Student: What surface does this 89-residue minibinder cover? Its target is a Gammaproteobacteria protein annotated as containing an extracellular endo-alpha-(1->5)-L-arabinanase C-terminal domain.

Target: MTLKSIFKLSLISLLLSSSGIFAADNSAVLGQWTLDMSVQGNAVSVDLAITEDGNGLAGTWTGPAGTNTLSGVSFDGDSLSFSMQTQQGTMNVSFELDDNTLDGSLSTPMGDLPIVGKKSS

Starting binder: SEARELALRILGNEEVARDLLRWFRGFRSMLALEMGPDISDEEELRRKFRDFYRYFVRRKREAGYELPDASDEEIDRLKEALMERARRQ

Co-folded model of the target and the binder:
């Protein structure tokens, strides 16, 4: 093996690795989810929709107070995260995916609110 | 209660009317979280409640309930009754 051969193999591997980053399997989070949480002791359900296009992941959060467009939707195969802009600032959401279940929280100025999600379609 | 009776008259279903009262508490909590504890803009509150009512009815229709349409005036009266009930608690 010459130095040129090792460098060429490394370059090909690097290119494939870069392509693989964008080829992560997002299918596990795509679709409709029902989220459940408690806000000030009141049960709240939210419809979460996760979609994908040529620009990456996107979605909407539709609860009793209205629909929020998601920002910064990211999935690494294990963790799903995104943000929502509200009149009271940015709210951050993070989940761990396990099968068809999301387990995570909503970050608020008052602290973190646990969320459990189930895939609805 | 006056709010429950009005909800029953508008929705035509007692189980759904009870659910509306329960979901309304969630609406208030989420609204306070997203917009603050007091909304001073009454027109914005009216619009938000109309959107909440439509969301609630859509979810109930998806669950198999047959529910009548309601006018904006009926929805606004229901908002007032629910807000009044919440003030007493």
């Amino acid at each position: 093996m010459t130095l040129k051969s090792i460098f060429k193999l490394s370059l090909i591997s690097l290119l494939l690795s870069s392509s693989g980053i964008f080829a992560a399997d997002n299918s596990a989070v795509l679709g409709q989810w029902t989220l459940d949480m408690s806000v000030q002791g009141n049960a709240v359900s939210v419809d979460l929709a996760i979609t994908e296009d040529g620009n990456g992941l996107a979605g909407t959060w539709t609860g009793p107070a209205g629909t929020n467009t998601l920002s910064g939707v990211s999935f690494d195969g294990d963790s799903l995260s995104f943000s929502m802009q509200t009149q009271q600032g940015t709210m951050n959401v993070s989940f761990e995916l396990d099968d068809n279940t999301l387990d995570g929280s909503l970050s608020t100025p008052m602290g973190d609110l646990p969320i459990v999600g189930k895939k609805s379609s | 209660s006056e709010a429950r009776e009005l909800a029953l008259r508008i929705l035509g279903n007692e189980e759904v009317a009870r659910d509306l009262l329960r979901w309304f508490r969630g609406f208030r909590s989420m609204l306070a979280l997203e917009m603050g504890p007091d909304i001073s803009d009454e027109e914005e509150l009216r619009r938000k409640f109309r959107d909440f009512y439509r969301y609630f009815v859509r979810r109930k229709r998806e669950a198999g309930y047959e529910l009548p349409d309601a006018s904006d005036e009926e929805i606004d009266r229901l908002k007032e009754a629910l807000m009044e009930r919440a003030r007493r608690q």

Tutor: It covers strands and loops bearing the target's nonpolar V39, V44, P64 and M91, alongside polar N42, D47, N68, Q87 and Q88. The binder's second and third helices face this patch. All structures and outcomes here are computed, not measured. Each candidate is compared with the baseline, the best design so far.

Student: What happens when the binder takes G36F and E44D?

Tutor: The pair is predicted to be severely damaging. Loop residue G36 originally grazes target Q88, and E44 in helix 3 hydrogen-bonds to target Q87. The variant has no reliable pose. Added bulk or shortened reach could be responsible.

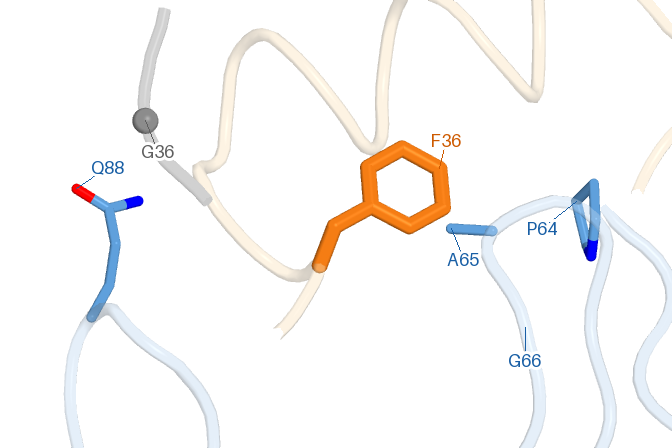
G36F overlaid on the baseline pose near target P64, A65 and Q88, with the old side chain gray, the new orange and target residues blue. Each close-up shows one of several predicted models, with close polar atoms joined by dashes; the discussion ignores those that don't recur across predictions.

Student: How about M30E with E34D, in helix 2?

Tutor: They are predicted to weaken binding greatly, leaving no dependable placement. M30 normally rests against target V39, V44 and P64, an unwelcoming place for a charge. E34 hydrogen-bonds to target N68, which aspartate may not reach, while touching T86 and pairing its backbone with Q87 and Q88.

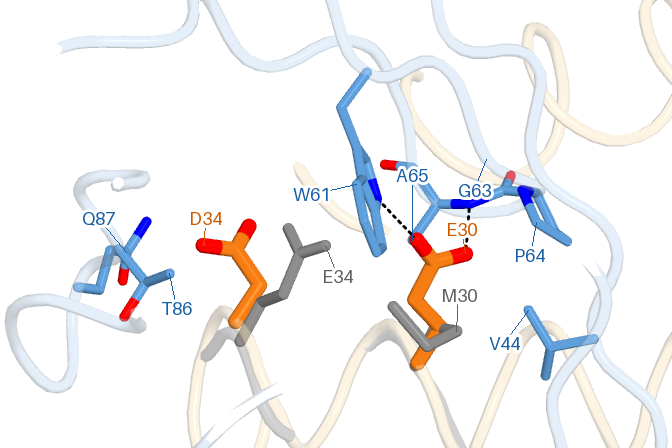
M30E and E34D near target V44, P64, T86 and Q87.

Student: And F27H, E34N and R59M together?

Tutor: That combination is computed to be highly unfavorable, with no convincing pose. It alters F27's packing on target P64 and A65, shortens residue 34, and removes the charge R59 needs for its salt bridge to target D47. Their separate costs are unknown.

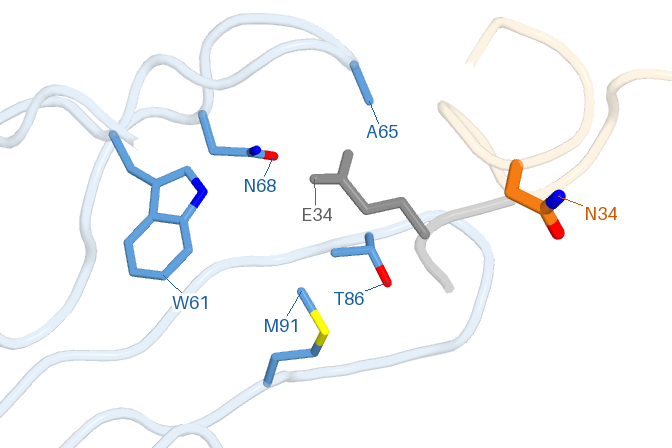
E34N overlaid on the baseline pose near target N68, T86 and M91.

Student: What does E5A do in helix 1?

Tutor: It is predicted to be tolerated, without real gain, so the baseline stands. Neither side chain keeps contact with the target.

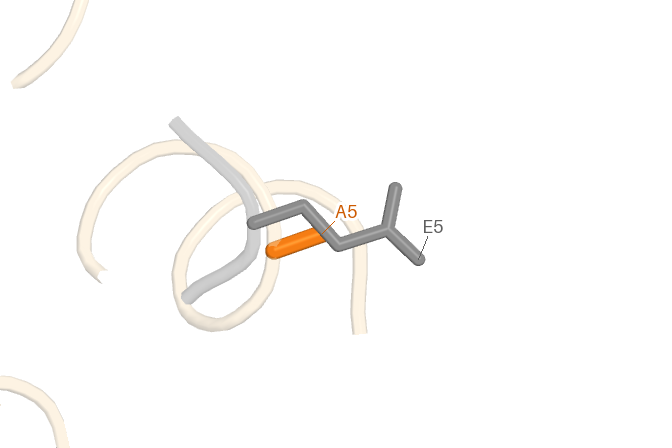
E5A, with no target residue close enough to draw.

Student: Suppose we take M30F alone?

Tutor: It is predicted to destabilize the complex severely, and no trustworthy pose remains. Phenylalanine is nonpolar too, so the site formed by target V39, V44 and P64 seems to need methionine's slim, flexible shape.

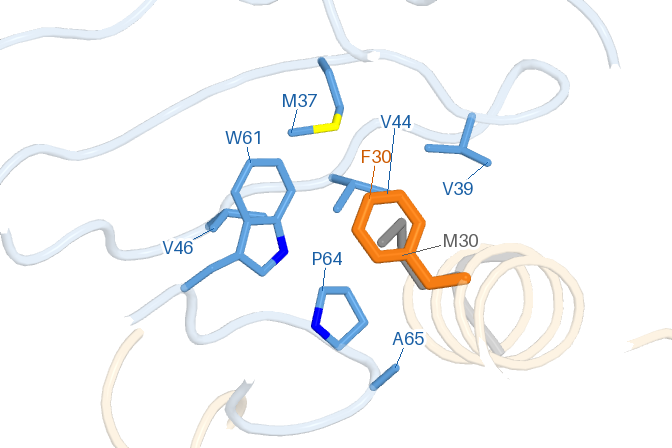
M30F near target V39, V44, W61 and P64.

Student: What about its neighbor, with L31F?

Tutor: Binding is predicted to diminish sharply. L31 only brushes target A65, yet the variant cannot be placed reliably. That light contact explains little; the ring may crowd the interface or the binder's own helices.

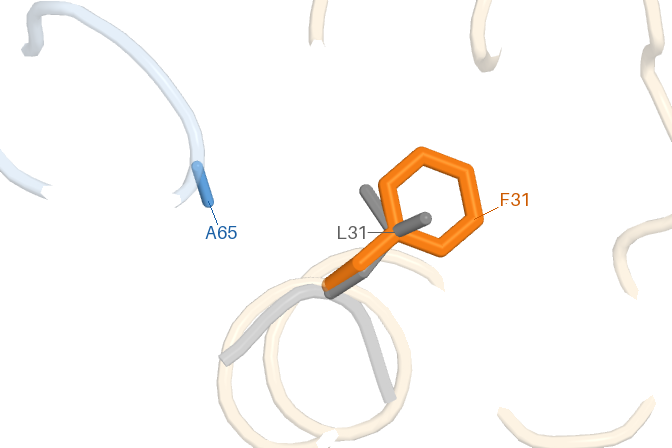
L31F beside target A65.

Student: How does R25G fare, also in helix 2?

Tutor: It is predicted to strengthen binding and becomes the baseline. Arginine lies against target N42, whereas glycine scarcely reaches it. Removing a long, charged side chain may relieve crowding, though the contacts don't establish that.

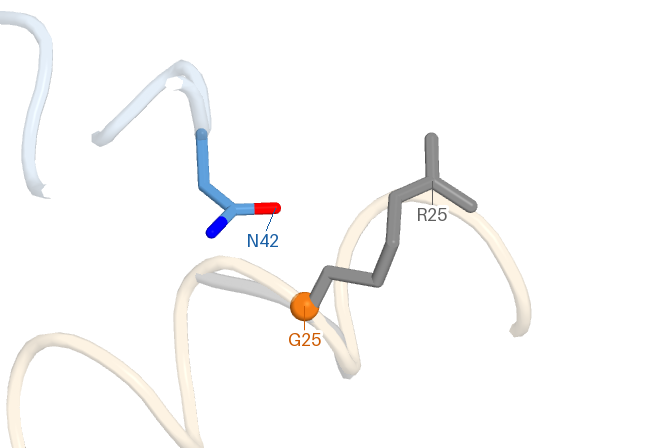
R25G beside target N42.

Student: What comes of M30I, E34H and F52M?

Tutor: Together they are predicted to be very damaging, and no pose is credible. Branched isoleucine replaces the methionine on target V39, V44 and P64, histidine replaces the partner of target N68, and helix 3 loses the ring against P64. Any of these could spoil the fit.

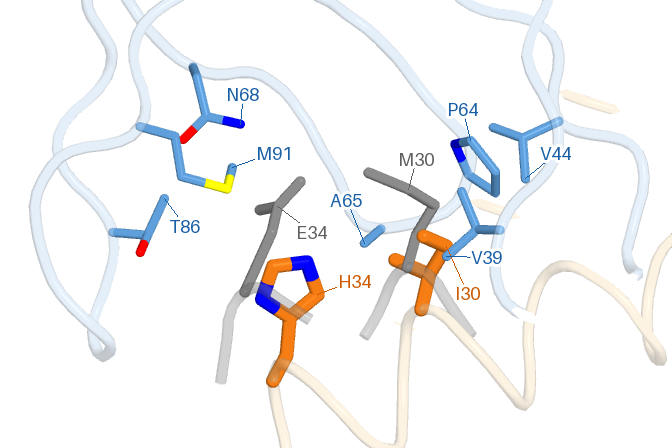
E34H and M30I overlaid on the baseline pose near target V39, V44, P64 and N68.

Student: And E34H with F52L and R59Q?

Tutor: Again the complex is predicted to be strongly destabilized, with its arrangement uncertain. Positions 34 and 52 change as before or similarly, along with R59, which in this baseline hydrogen-bonds to target S45. Histidine and the loss of F52 recur, but neither is isolated.

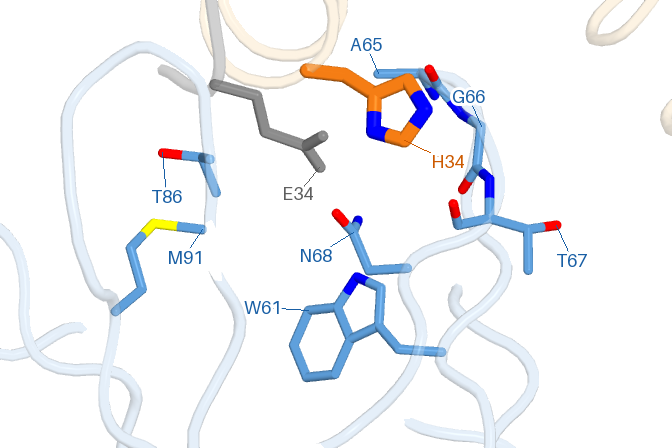
E34H overlaid on the baseline pose near target N68, T86 and M91.

Student: What about V16A and R22V in helix 2?

Tutor: The pair is computed to be favorable, and both edits carry forward. Neither position touches the target steadily, before or after, and binder S29 loses its hydrogen bond to target N42. The contacts leave this gain unexplained.

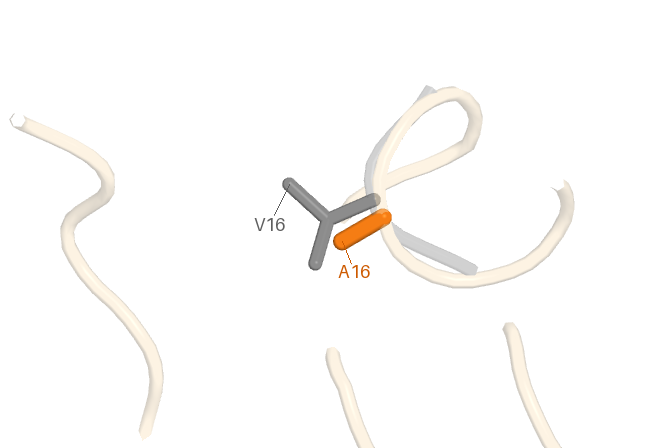
V16A, with no target residue close enough to draw.

Student: Does W23A, in the same helix, change anything?

Tutor: It is predicted to be about neutral and is not kept. Neither residue holds a target contact, and the loss of binder S29's packing on target Q40 seems to cost little.

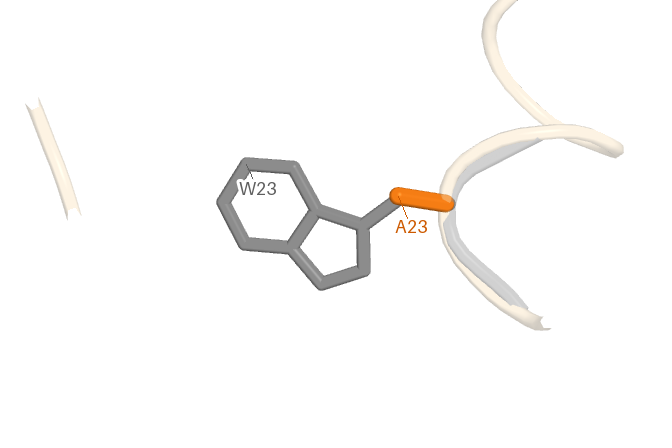
W23A, with no target residue close enough to draw.

Student: How do R4L, E34Q and D51G do?

Tutor: They are predicted to boost binding, giving a new baseline. Q34 keeps glutamate's packing on target T86 and backbone pairing with Q87 and Q88, adding a backbone hydrogen bond to T86 and packing on M91. The same length without the charge may suit this partly nonpolar spot. Positions 4 and 51 make no steady target contact, but could still share the credit.

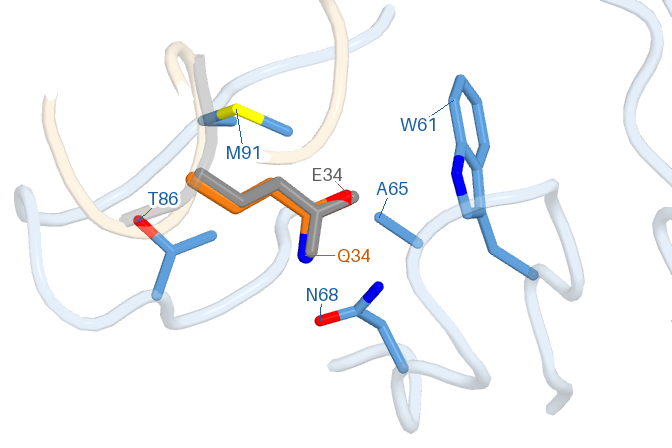
E34Q near target N68, T86 and M91.

Student: What happens with G36A in the loop?

Tutor: It is predicted to weaken binding, so glycine stays. Alanine skims target Q87 as well as Q88. Binder M35 gains a backbone hydrogen bond to Q88, while Q34 loses its bond to target T86. Even a methyl group may shift this turn, which would also fit the result with phenylalanine.

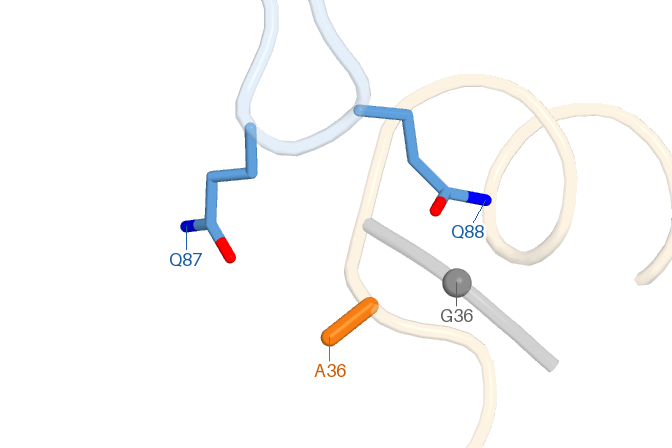
G36A beside target Q87 and Q88.

Student: And E74Q in helix 4?

Tutor: That edit is computed to make no appreciable difference and is left behind. Neither residue engages the target.

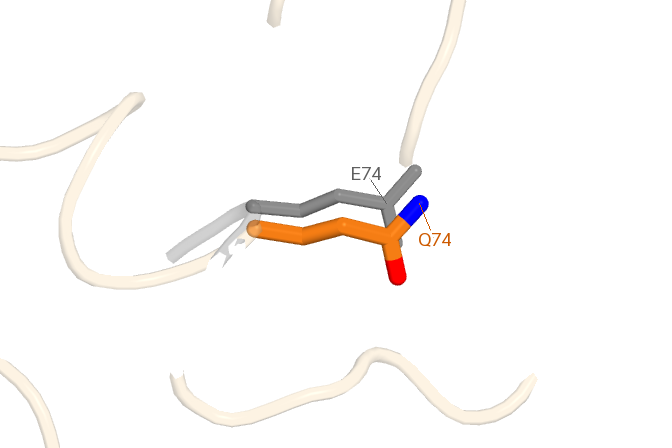
E74Q, with no target residue close enough to draw.

Student: What about L33K in helix 2?

Tutor: Lysine there is predicted to be severely damaging, and no reliable pose emerges. L33 nestles against target M91 and T108, with a backbone hydrogen bond to Q88. Burying a charge in that packing is probably costly.

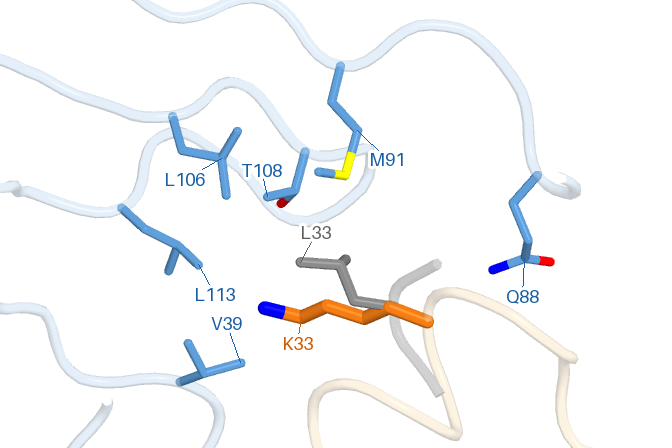
L33K overlaid on the baseline pose near target Q88, M91, L106 and T108.

Student: How does the set G12R, M35F and Y65F fare?

Tutor: It is predicted to be tolerated but no better, so the baseline holds. F35 leans on target Q87 as methionine does, and loop positions 12 and 65 have no lasting target contact. Backbone hydrogen bonds disappear from binder A32 and L33 to target Q88, and from Q34 to target T86.

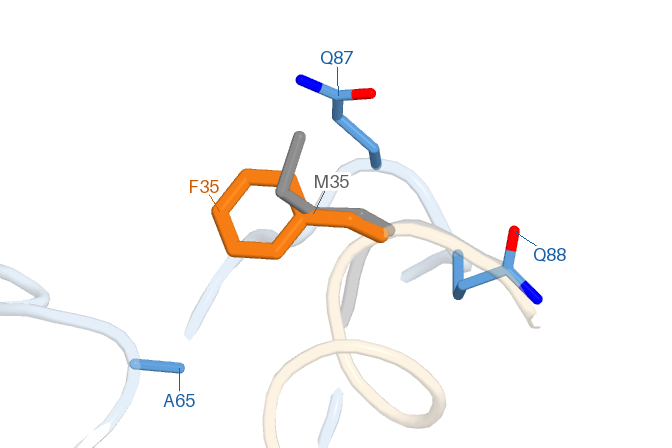
M35F near target A65, Q87 and Q88, in the candidate with G12R and Y65F.

Student: And M35F with E62R and M83F?

Tutor: This set is predicted to stabilize the complex, and all its edits are kept. F35 still lies on target Q87, and the same backbone bonds disappear. In helix 3, E62 has no steady target contact, but R62 forms a salt bridge with target D47, as R59 now does too. That charge pairing is a plausible cause, although F83, off the interface in helix 4, may contribute.

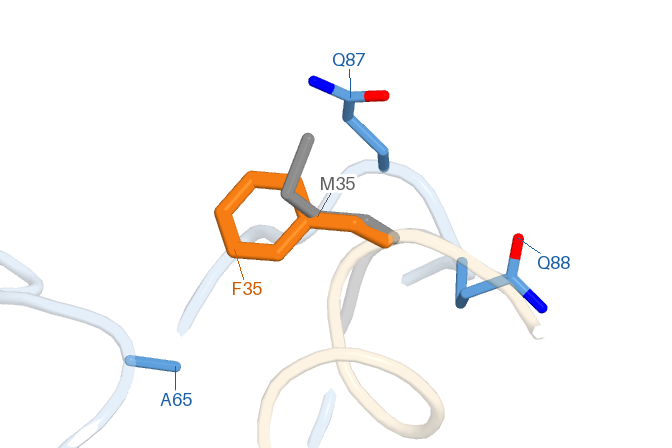
M35F near target A65, Q87 and Q88, in the candidate with E62R and M83F.

Student: Which design comes out best overall?

Tutor: That one, carrying R4L, V16A, R22V, R25G, E34Q, M35F, D51G, E62R and M83F. It is predicted to bind far better than the start, with a confidently modelled interface.

Final binder: SEALELALRILGNEEAARDLLVWFGGFRSMLALQFGPDISDEEELRRKFRGFYRYFVRRKRRAGYELPDASDEEIDRLKEALFERARRQ

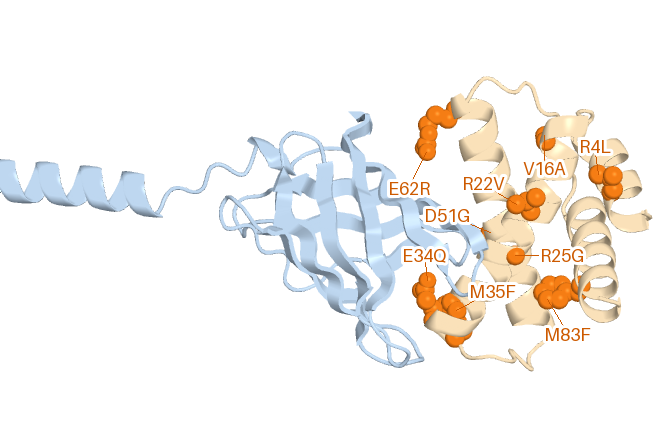
The final complex, with the target pale blue, the binder pale orange and side chains that differ from the start as orange spheres.

Student: So what does this target want from a binder?

Tutor: The predictions favor a closely fitted nonpolar center: flexible M30 on target V39, V44 and P64, and L33 on target M91 and T108. Binder F27, F52 and Y55 surround target P64 with aromatic rings, though none is edited alone.

Polar contacts frame that center. Binder S29 hydrogen-bonds to target N42 and the V39 backbone, and Y55 to the backbone of target S45. Q34 hydrogen-bonds to target N68 and pairs its backbone with Q87 and Q88. Arginines at binder positions 59 and 62 complement target D47.

The predictions also favor glycine at binder positions 25 and 36, while 35 accepts methionine or phenylalanine. They argue against phenylalanine at 30 or 31 and lysine at 33. Charge or branching at 30, and aspartate, asparagine or histidine at 34, also look risky, though that evidence comes only from combined edits.